Engineer: The target is an Ig-like domain-containing protein from Enterobacterales: MADKKVRITEEVLSDYTGHMFGVPFVNSVSANPVSERRQARMLAALRGEVIDGGQQSGSGNAANTGGSSQQKVAINGIYMNPASTGLKVGESRTLTYNTAPDNATDKSGVWSTNNAAIVTVDQKGKITAVGVGNAVVTFTSNDGPSSTCQVAVTAA

The starting minibinder is: SRLRRRYNRRFLFMIRVIEAYFKQGEKKEAIRDMRNAYNQFRDKVSEEPLEVFYRVFGEMMREQ

Folding the sequences together gives this model.
């Protein structure tokens, strides 16, 4: 019932056909509808969108459209890219994230780490491995939703 | 070449994504997808992306 297709919106995977997340994709769209669990996992790992064509088609209810006079498009989901990564002490990489919807008005937020002795993060999303162990880096949007990256650091 | 650099970027990106869901517990799916990605890209990418593949895949096989 909540199964829906997912479109990958990463430019690097434009027109991608093959398997990812244990399911087939054709031209960057999952070949079959996938569970909400799979939807969330996909959107946590890369930029994408859930395709739900029938629920938003015109029902003749203009009052809903007119009643929403907000100029702001709020984030209802943040999806970290990648959701996990490995680094050796001294290595750095930059994390990115997707928003749902993609056209959210304010995509800004705050990066944080739960263990700066293992991994630090700057406000551009660049993480740096400083100690062996495991840490969690979080991006928290100004709208409230957040997402994490699990970082495993090993010796150089 | 420009096409090879594009394939390099795509393959490296896929490796990172597949590794991510491997670490989240989807180990069988991730291993299968990694093998499929290798077979799809092995003749299209430079040596450096292949070296990344071998290292990550080796770690995955040890951790499953």
């Amino acid at each position: 019932m909540a199964d829906k297709k997912v479109r990958i919106t990463e430019e690097v995977l434009s027109d991608y056909t093959g398997h990812m997340f244990g399911v087939p994709f054709v031209n960057s769209v999952s070949a079959n509808p996938v569970s909400e669990r799979r939807q969330a996992r996909m959107l946590a790992a890369l930029r994408g969108e859930v395709i739900d064509g029938g629920q938003q088609s015109g029902s003749g209810n203009a009052a809903n459209t007119g009643g929403s006079s907000q100029q702001k498009v709020a984030i209802n989901g943040i999806y970290m890219n990648p959701a996990s990564t490995g680094l050796k002490v001294g290595e750095s990489r930059t994390l990115t994230y997707n928003t749902a919807p993609d056209n959210a008005t304010d995509k800004s937020g705050v990066w944080s780490t739960n263990n700066a002795a293992i991994v630090t993060v700057d406000q551009k999303g660049k993480i740096t491995a400083v100690g062996v162990g495991n840490a969690v880096v979080t991006f928290t949007s100004n709208d409230g939703p957040s997402s994490t990256c699990q970082v495993a650091v090993t010796a150089a | 070449s420009r096409l090879r650099r594009r394939y390099n970027r795509r393959f490296l990106f896929m490796i990172r994504v597949i590794e991510a869901y491997f670490k989240q517990g989807e180990k069988k799916e991730a291993i299968r997808d990694m093998r499929n990605a290798y077979n799809q890209f092995r003749d299209k990418v430079s040596e450096e992306p292949l070296e990344v593949f071998y290292r990550v895949f080796g770690e995955m096989m040890r951790e499953q």

Analyst: Every structure and outcome here is computed by a prediction model, with no binding measured.

Engineer: What does M14L/A20I/K44L do? Binder Met14, in helix 1, rests against target Leu13, Tyr16 and Met20, while Ala20 and loop residue Lys44 make no steady contact.

Analyst: Predicted binding is essentially unchanged, so we keep the starting sequence as the working design. The binder shifts, Leu14 keeps methionine's partners, Ile20 grazes target Ala45, and Leu44 finds no steady partner.

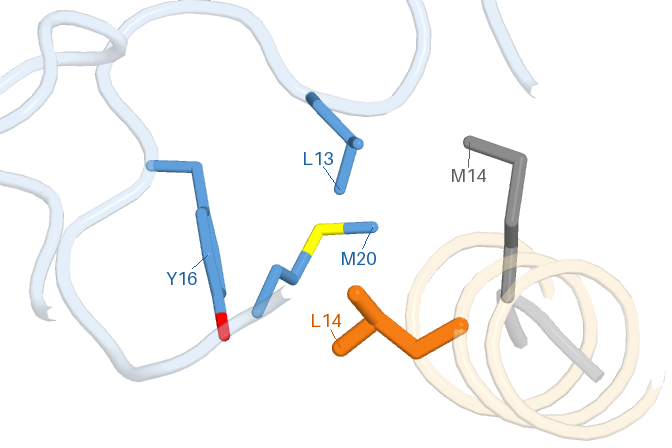
M14L beside target Leu13, Tyr16 and Met20, with the old side chain gray, the new one orange and target residues blue. Dashes in these pictures mark polar contacts in a single prediction; the text counts only contacts that most of the models share.

Engineer: And R10Y/F13I/E26F? In helix 1, Arg10 hydrogen-bonds to the target backbone at Val12 and Ser14, and Phe13 lies against target Glu10, Val12, Leu13 and Leu46. Loop residue Glu26 forms salt bridges with target Arg37 and Arg41.

Analyst: This scores far below the working design, and the model cannot place it reliably. Losing arginine's hydrogen bonds, the aromatic ring or the acid could each contribute.

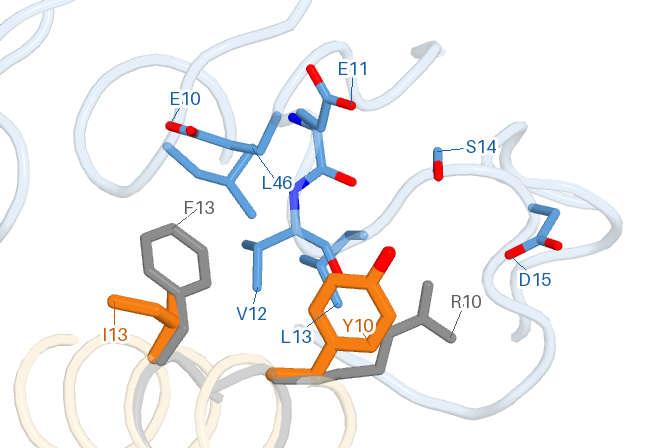
R10Y and F13I overlaid on the earlier pose, near target Val12, Leu13, Ser14 and Leu46.

Engineer: What about R10I/E29R? Arg10 also leans on target Val12, Leu13 and Tyr16. Glu29, in helix 2, touches target Gly22 and pairs with Arg38.

Analyst: By the model, it is far less likely to bind, and its position is uncertain. Isoleucine's side chain cannot hydrogen-bond, and Arg29 may repel target Arg38.

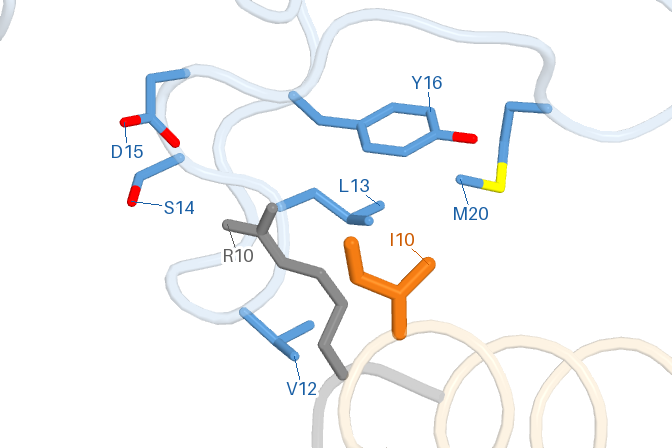
R10I near target Val12, Leu13, Ser14 and Tyr16.

Engineer: Take V17G/K23D/D33P. Val17, in helix 1, meets target Met20, Phe21 and Leu46, and Lys23 has no steady partner. Asp33, in helix 2, touches target Met20 and hydrogen-bonds to the backbone of Phe21 and Gly22.

Analyst: The set is predicted to impair binding severely, leaving no dependable pose. Glycine and proline both tend to destabilize helices, and here they also remove hydrophobic bulk and hydrogen-bonding capacity.

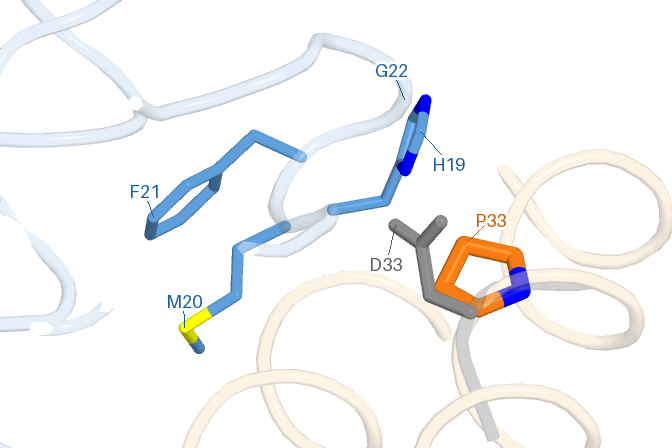
D33P overlaid on the earlier pose, near target Met20, Phe21 and Gly22.

Engineer: How does E29D/D43G/K44L fare? Glu29 has its salt bridge to target Arg38, while the binder's loop residues Asp43 and Lys44 lack steady contacts.

Analyst: It is predicted to improve binding and becomes the working design. In a shifted pose, Asp29 keeps target Gly22 and Arg38, Gly43 brushes Gly86, and Leu44 settles against Ser84 and Thr85. K44L made no such contact earlier, so the shorter acid or flexible glycine may help seat it.

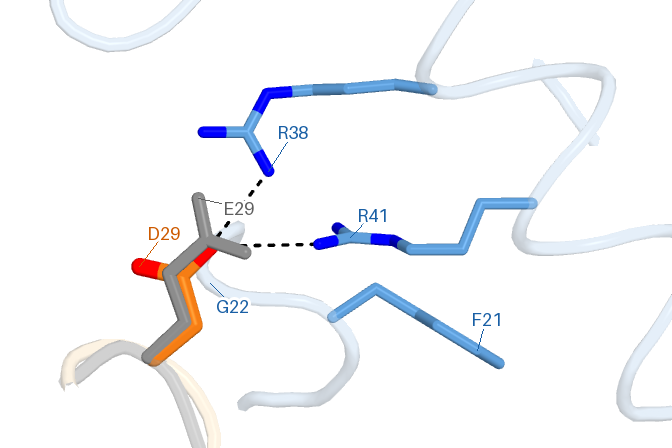
E29D near target Gly22 and Arg38, with the old binder overlaid on the new pose.

Engineer: Consider Y21Q/Q40M. Tyr21, in helix 1, touches target Phe21 and hydrogen-bonds to its backbone. Gln40, in helix 2, now hydrogen-bonds to target Tyr16 and the Thr17 backbone, and touches Pro82.

Analyst: The pair scores far below the working design, with no trustworthy placement. Glutamine lacks tyrosine's ring and methionine lacks glutamine's amide, so either loss could matter.

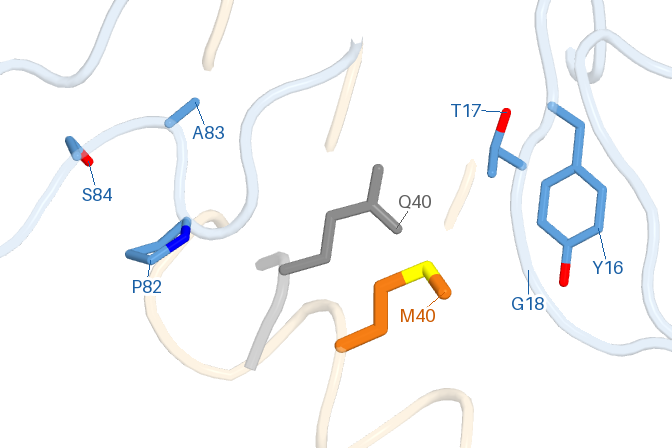
Q40M near target Tyr16, Thr17 and Pro82.

Engineer: What of M14L/D29E? Met14 still sits against target Leu13, Tyr16 and Met20, and Asp29 pairs with target Arg38.

Analyst: The model makes this less likely to bind. Leu14 keeps those partners, but Glu29 only grazes target Arg41. Despite gains elsewhere, including a salt bridge from binder Arg42 to target Glu91, binder Phe13, Val17 and Tyr21 each lose an interaction. The shorter acid may suit this pose better, though M14L could share the blame.

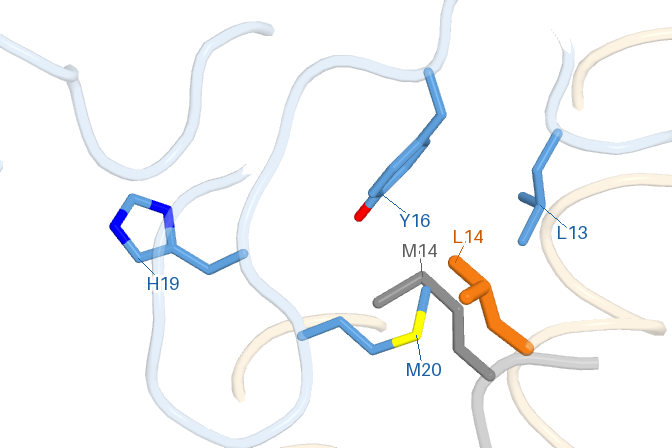
M14L beside target Leu13, Tyr16 and Met20.

Engineer: And R10L/F13L/D33S? Arg10 and Asp33 hydrogen-bond to the target backbone, and Phe13 covers the patch around target Leu13 and Leu46.

Analyst: Binding is predicted to be greatly impaired, and no convincing pose emerges. The leucines offer neither arginine's hydrogen bonds nor phenylalanine's broad face, and serine may be too short to replace aspartate.

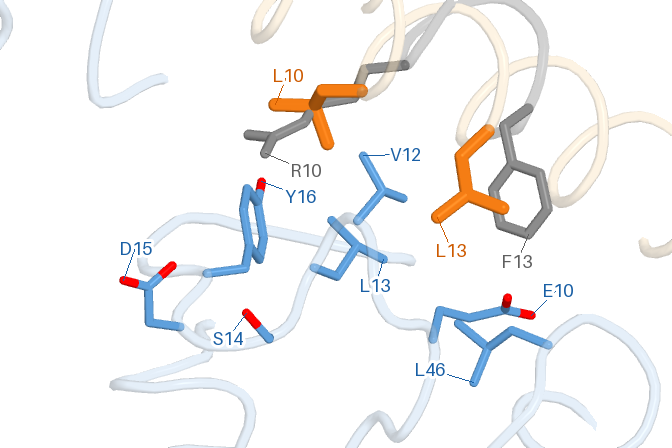
R10L and F13L near target Val12, Leu13, Ser14 and Leu46.

Engineer: What happens with R9E/R10Y/G43E? Arg9, in helix 1, brushes target Val12, Arg10 holds the target backbone there, and Gly43 skims target Gly86.

Analyst: It scores far below the working design and cannot be placed with confidence. Tyrosine probably cannot reproduce arginine's bonds, and Glu9 adds negative charge near an already acidic target loop.

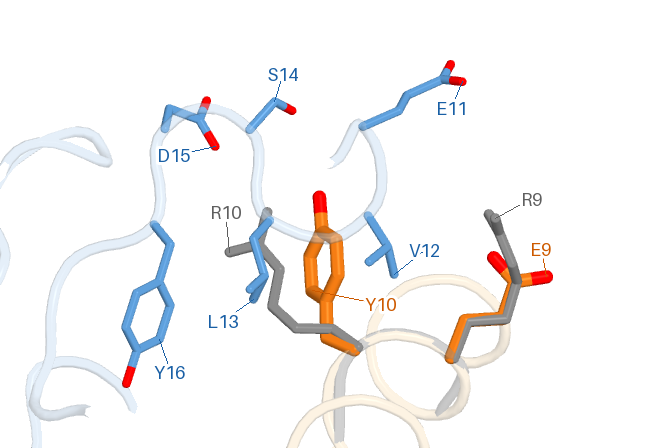
R10Y and R9E overlaid on the earlier pose, near target Glu11, Val12, Ser14 and Asp15.

Engineer: How about E26F/R42K? Glu26 touches target Arg41 and forms a salt bridge with it. Loop residue Arg42 sits near the like charge of target Arg93.

Analyst: This is predicted to impair binding. Phe26 still touches target Arg41, and Lys42 lightly meets target Thr85 and Gly86. The lost salt bridge is a plausible cause, although it is not tested alone.

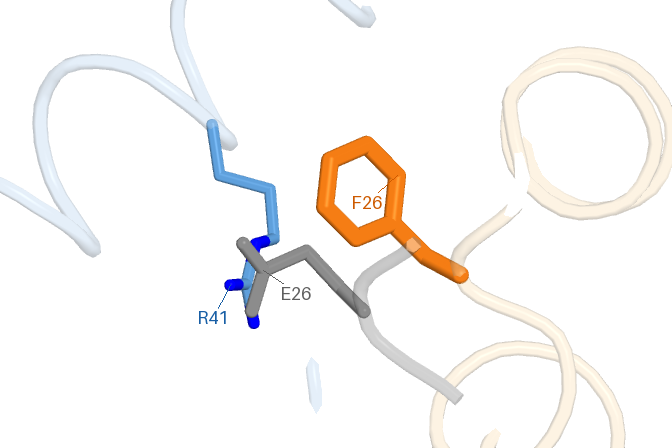
E26F beside target Arg41.

Engineer: Take R10H/Y21A/E26Q. Arg10 bonds to the backbone of target Val12 and Ser14, Tyr21 to that of target Phe21, and Glu26 pairs with target Arg41.

Analyst: The design is much less likely to bind, by the model, and its pose is unreliable. Histidine's shorter reach, alanine's missing ring and glutamine's lack of charge may weaken separate anchors at once.

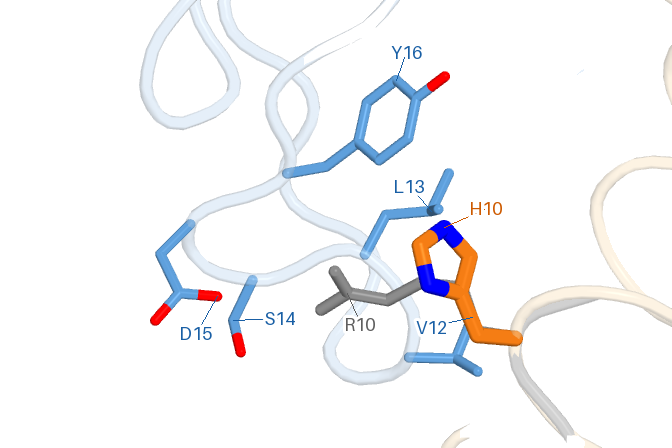
R10H overlaid on the earlier pose, near target Val12, Ser14 and Tyr16.

Engineer: And M14I/R32M? Met14 occupies the patch at target Leu13, Tyr16 and Met20. Arg32, in helix 2, hydrogen-bonds to the backbone of target Gly22.

Analyst: It scores about level with the working design, which stays. Ile14 keeps the same neighbors, and Met32 rests on target Gly22 without the bond. Binder Arg10 no longer leans on target Val12, nor Phe13 on Leu46. Both mutated positions appear to have some latitude.

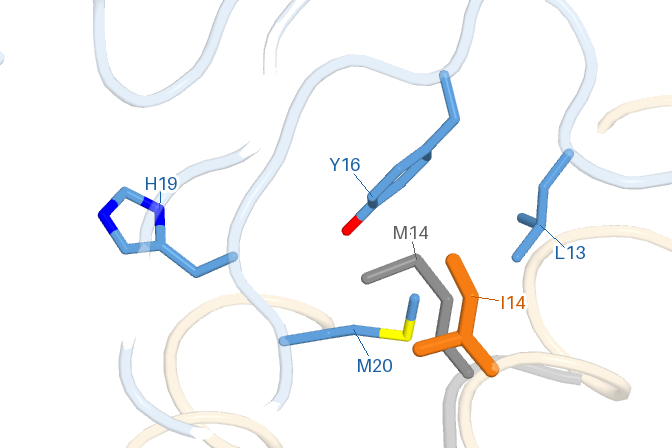
M14I beside target Leu13, Tyr16 and Met20.

Engineer: What does R9H/Q40F do? Arg9 grazes target Val12, and Gln40 hydrogen-bonds to target Tyr16 and Thr17.

Analyst: A large impairment of binding is predicted. The binder moves, His9 still grazes target Val12, and Phe40 merely skims target Asn98. Binder Phe13 also loses target Leu46. Since position 9 keeps its contact, the loss of Gln40's hydrogen bonds is the likelier cause.

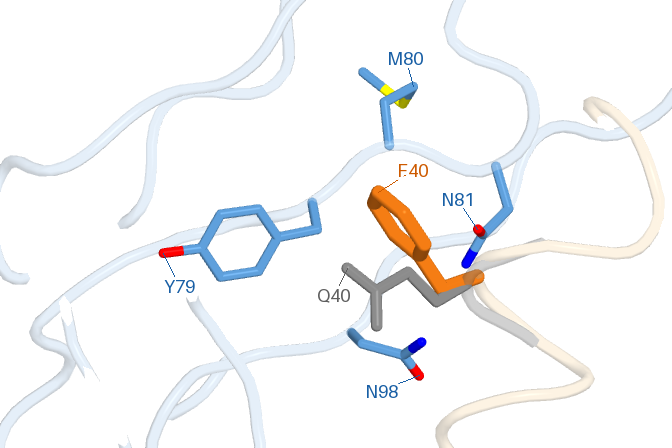
Q40F near target Asn81 and Asn98, with the old binder overlaid on the new pose.

Engineer: Consider V17A/Q40E/L44K. Val17 sits among target Met20, Phe21 and Leu46, Gln40 bonds to target Tyr16 and Thr17, and Leu44 lies along target Ser84 and Thr85.

Analyst: This scores far below the working design, without a reliable pose. Alanine may leave a hydrophobic gap, and lysine may not sit as leucine does. Glutamate keeps glutamine's shape but loses its hydrogen-bond donor.

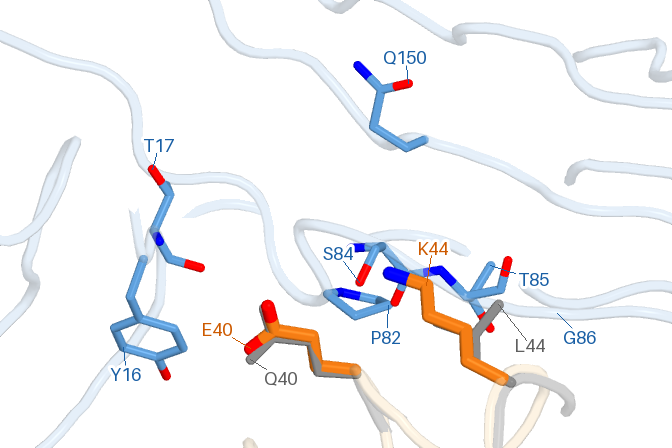
Q40E and L44K overlaid on the earlier pose, near target Tyr16, Thr17, Ser84 and Thr85.

Engineer: What about R6K/R10Q/Q40Y? Arg6, in helix 1, brushes target Ser14. Arg10 bonds to target Val12 and Ser14, and Gln40 to target Tyr16 and Thr17.

Analyst: By the model, binding is far less likely. In a shifted pose, Lys6 forms a salt bridge with target Asp15. Gln10 bonds to target Asp15 and the Val12 backbone but loses Ser14 and Tyr16, and Tyr40 has no steady partner. The new polar contacts apparently cannot replace the old ones.

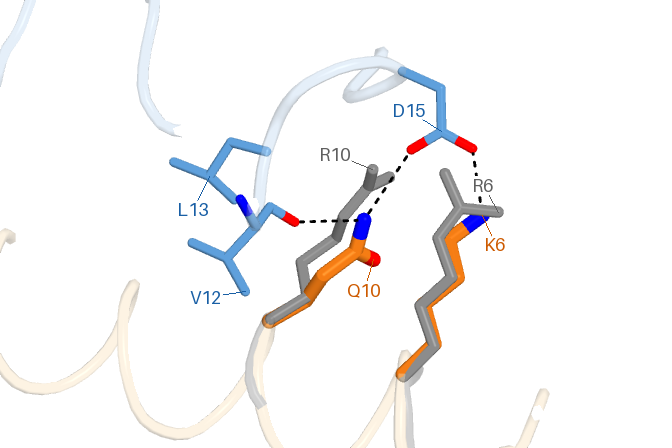
R10Q and R6K near target Val12, Leu13 and Asp15, with the old binder overlaid on the new pose.

Engineer: And A20I/N36H? Ala20, in helix 1, has no steady contact, and Asn36, in helix 2, only skims target His19.

Analyst: The pair scores above the working design and replaces it. Ile20 now rests against target Ala45, and His36 against target His19. Larger side chains probably fill space at the interface's edges. Neither earns the credit alone, and A20I appeared earlier in a design with no gain.

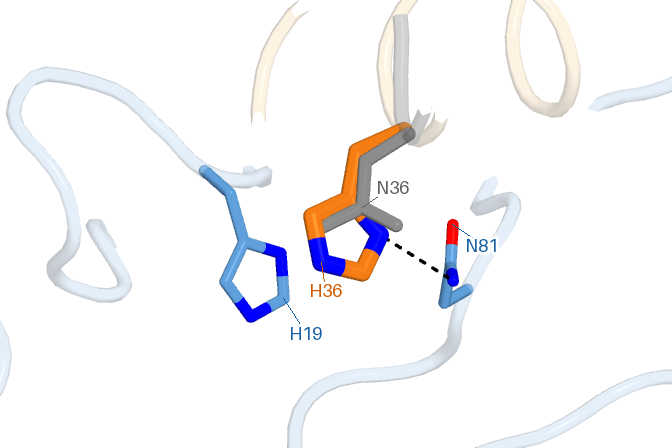
N36H beside target His19 and Asn81.

Engineer: Which design is best overall?

Analyst: That one, carrying A20I/E29D/N36H/D43G/K44L. It scores above the start and has a confidently predicted interface: SRLRRRYNRRFLFMIRVIEIYFKQGEKKDAIRDMRHAYNQFRGLVSEEPLEVFYRVFGEMMREQ

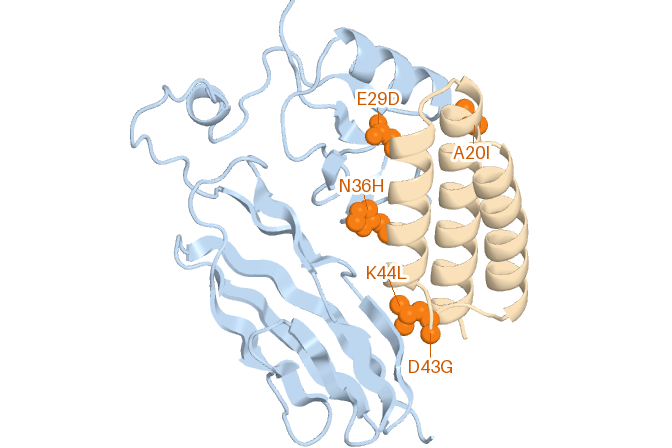
The final complex, with the target pale blue, the binder pale orange and side chains that differ from the start as orange spheres.

Engineer: What does this target want from a binder?

Analyst: The predictions favor hydrophobic binder residues Phe13, Met14 and Val17 over target Leu13, Met20, Phe21 and Leu46, with leucine or isoleucine apparently tolerable at 14. Around them, they favor side chains that hydrogen-bond to the target backbone: Arg10, Tyr21, Asp33 and Gln40. Acids at binder positions 26 and 29 suit target Arg41 and Arg38, with aspartate seemingly preferable at 29. Binder Ile20, His36 and Leu44 extend the contact surface, the leucine alongside a flexible Gly43.

The predictions argue against replacing binder Arg10 or Gln40, since every design that does so scores far lower. They also disfavor shrinking Phe13 or Val17, removing the acids, and putting glycine or proline inside the helices. Because mutations always come in groups, each of these preferences is an inference.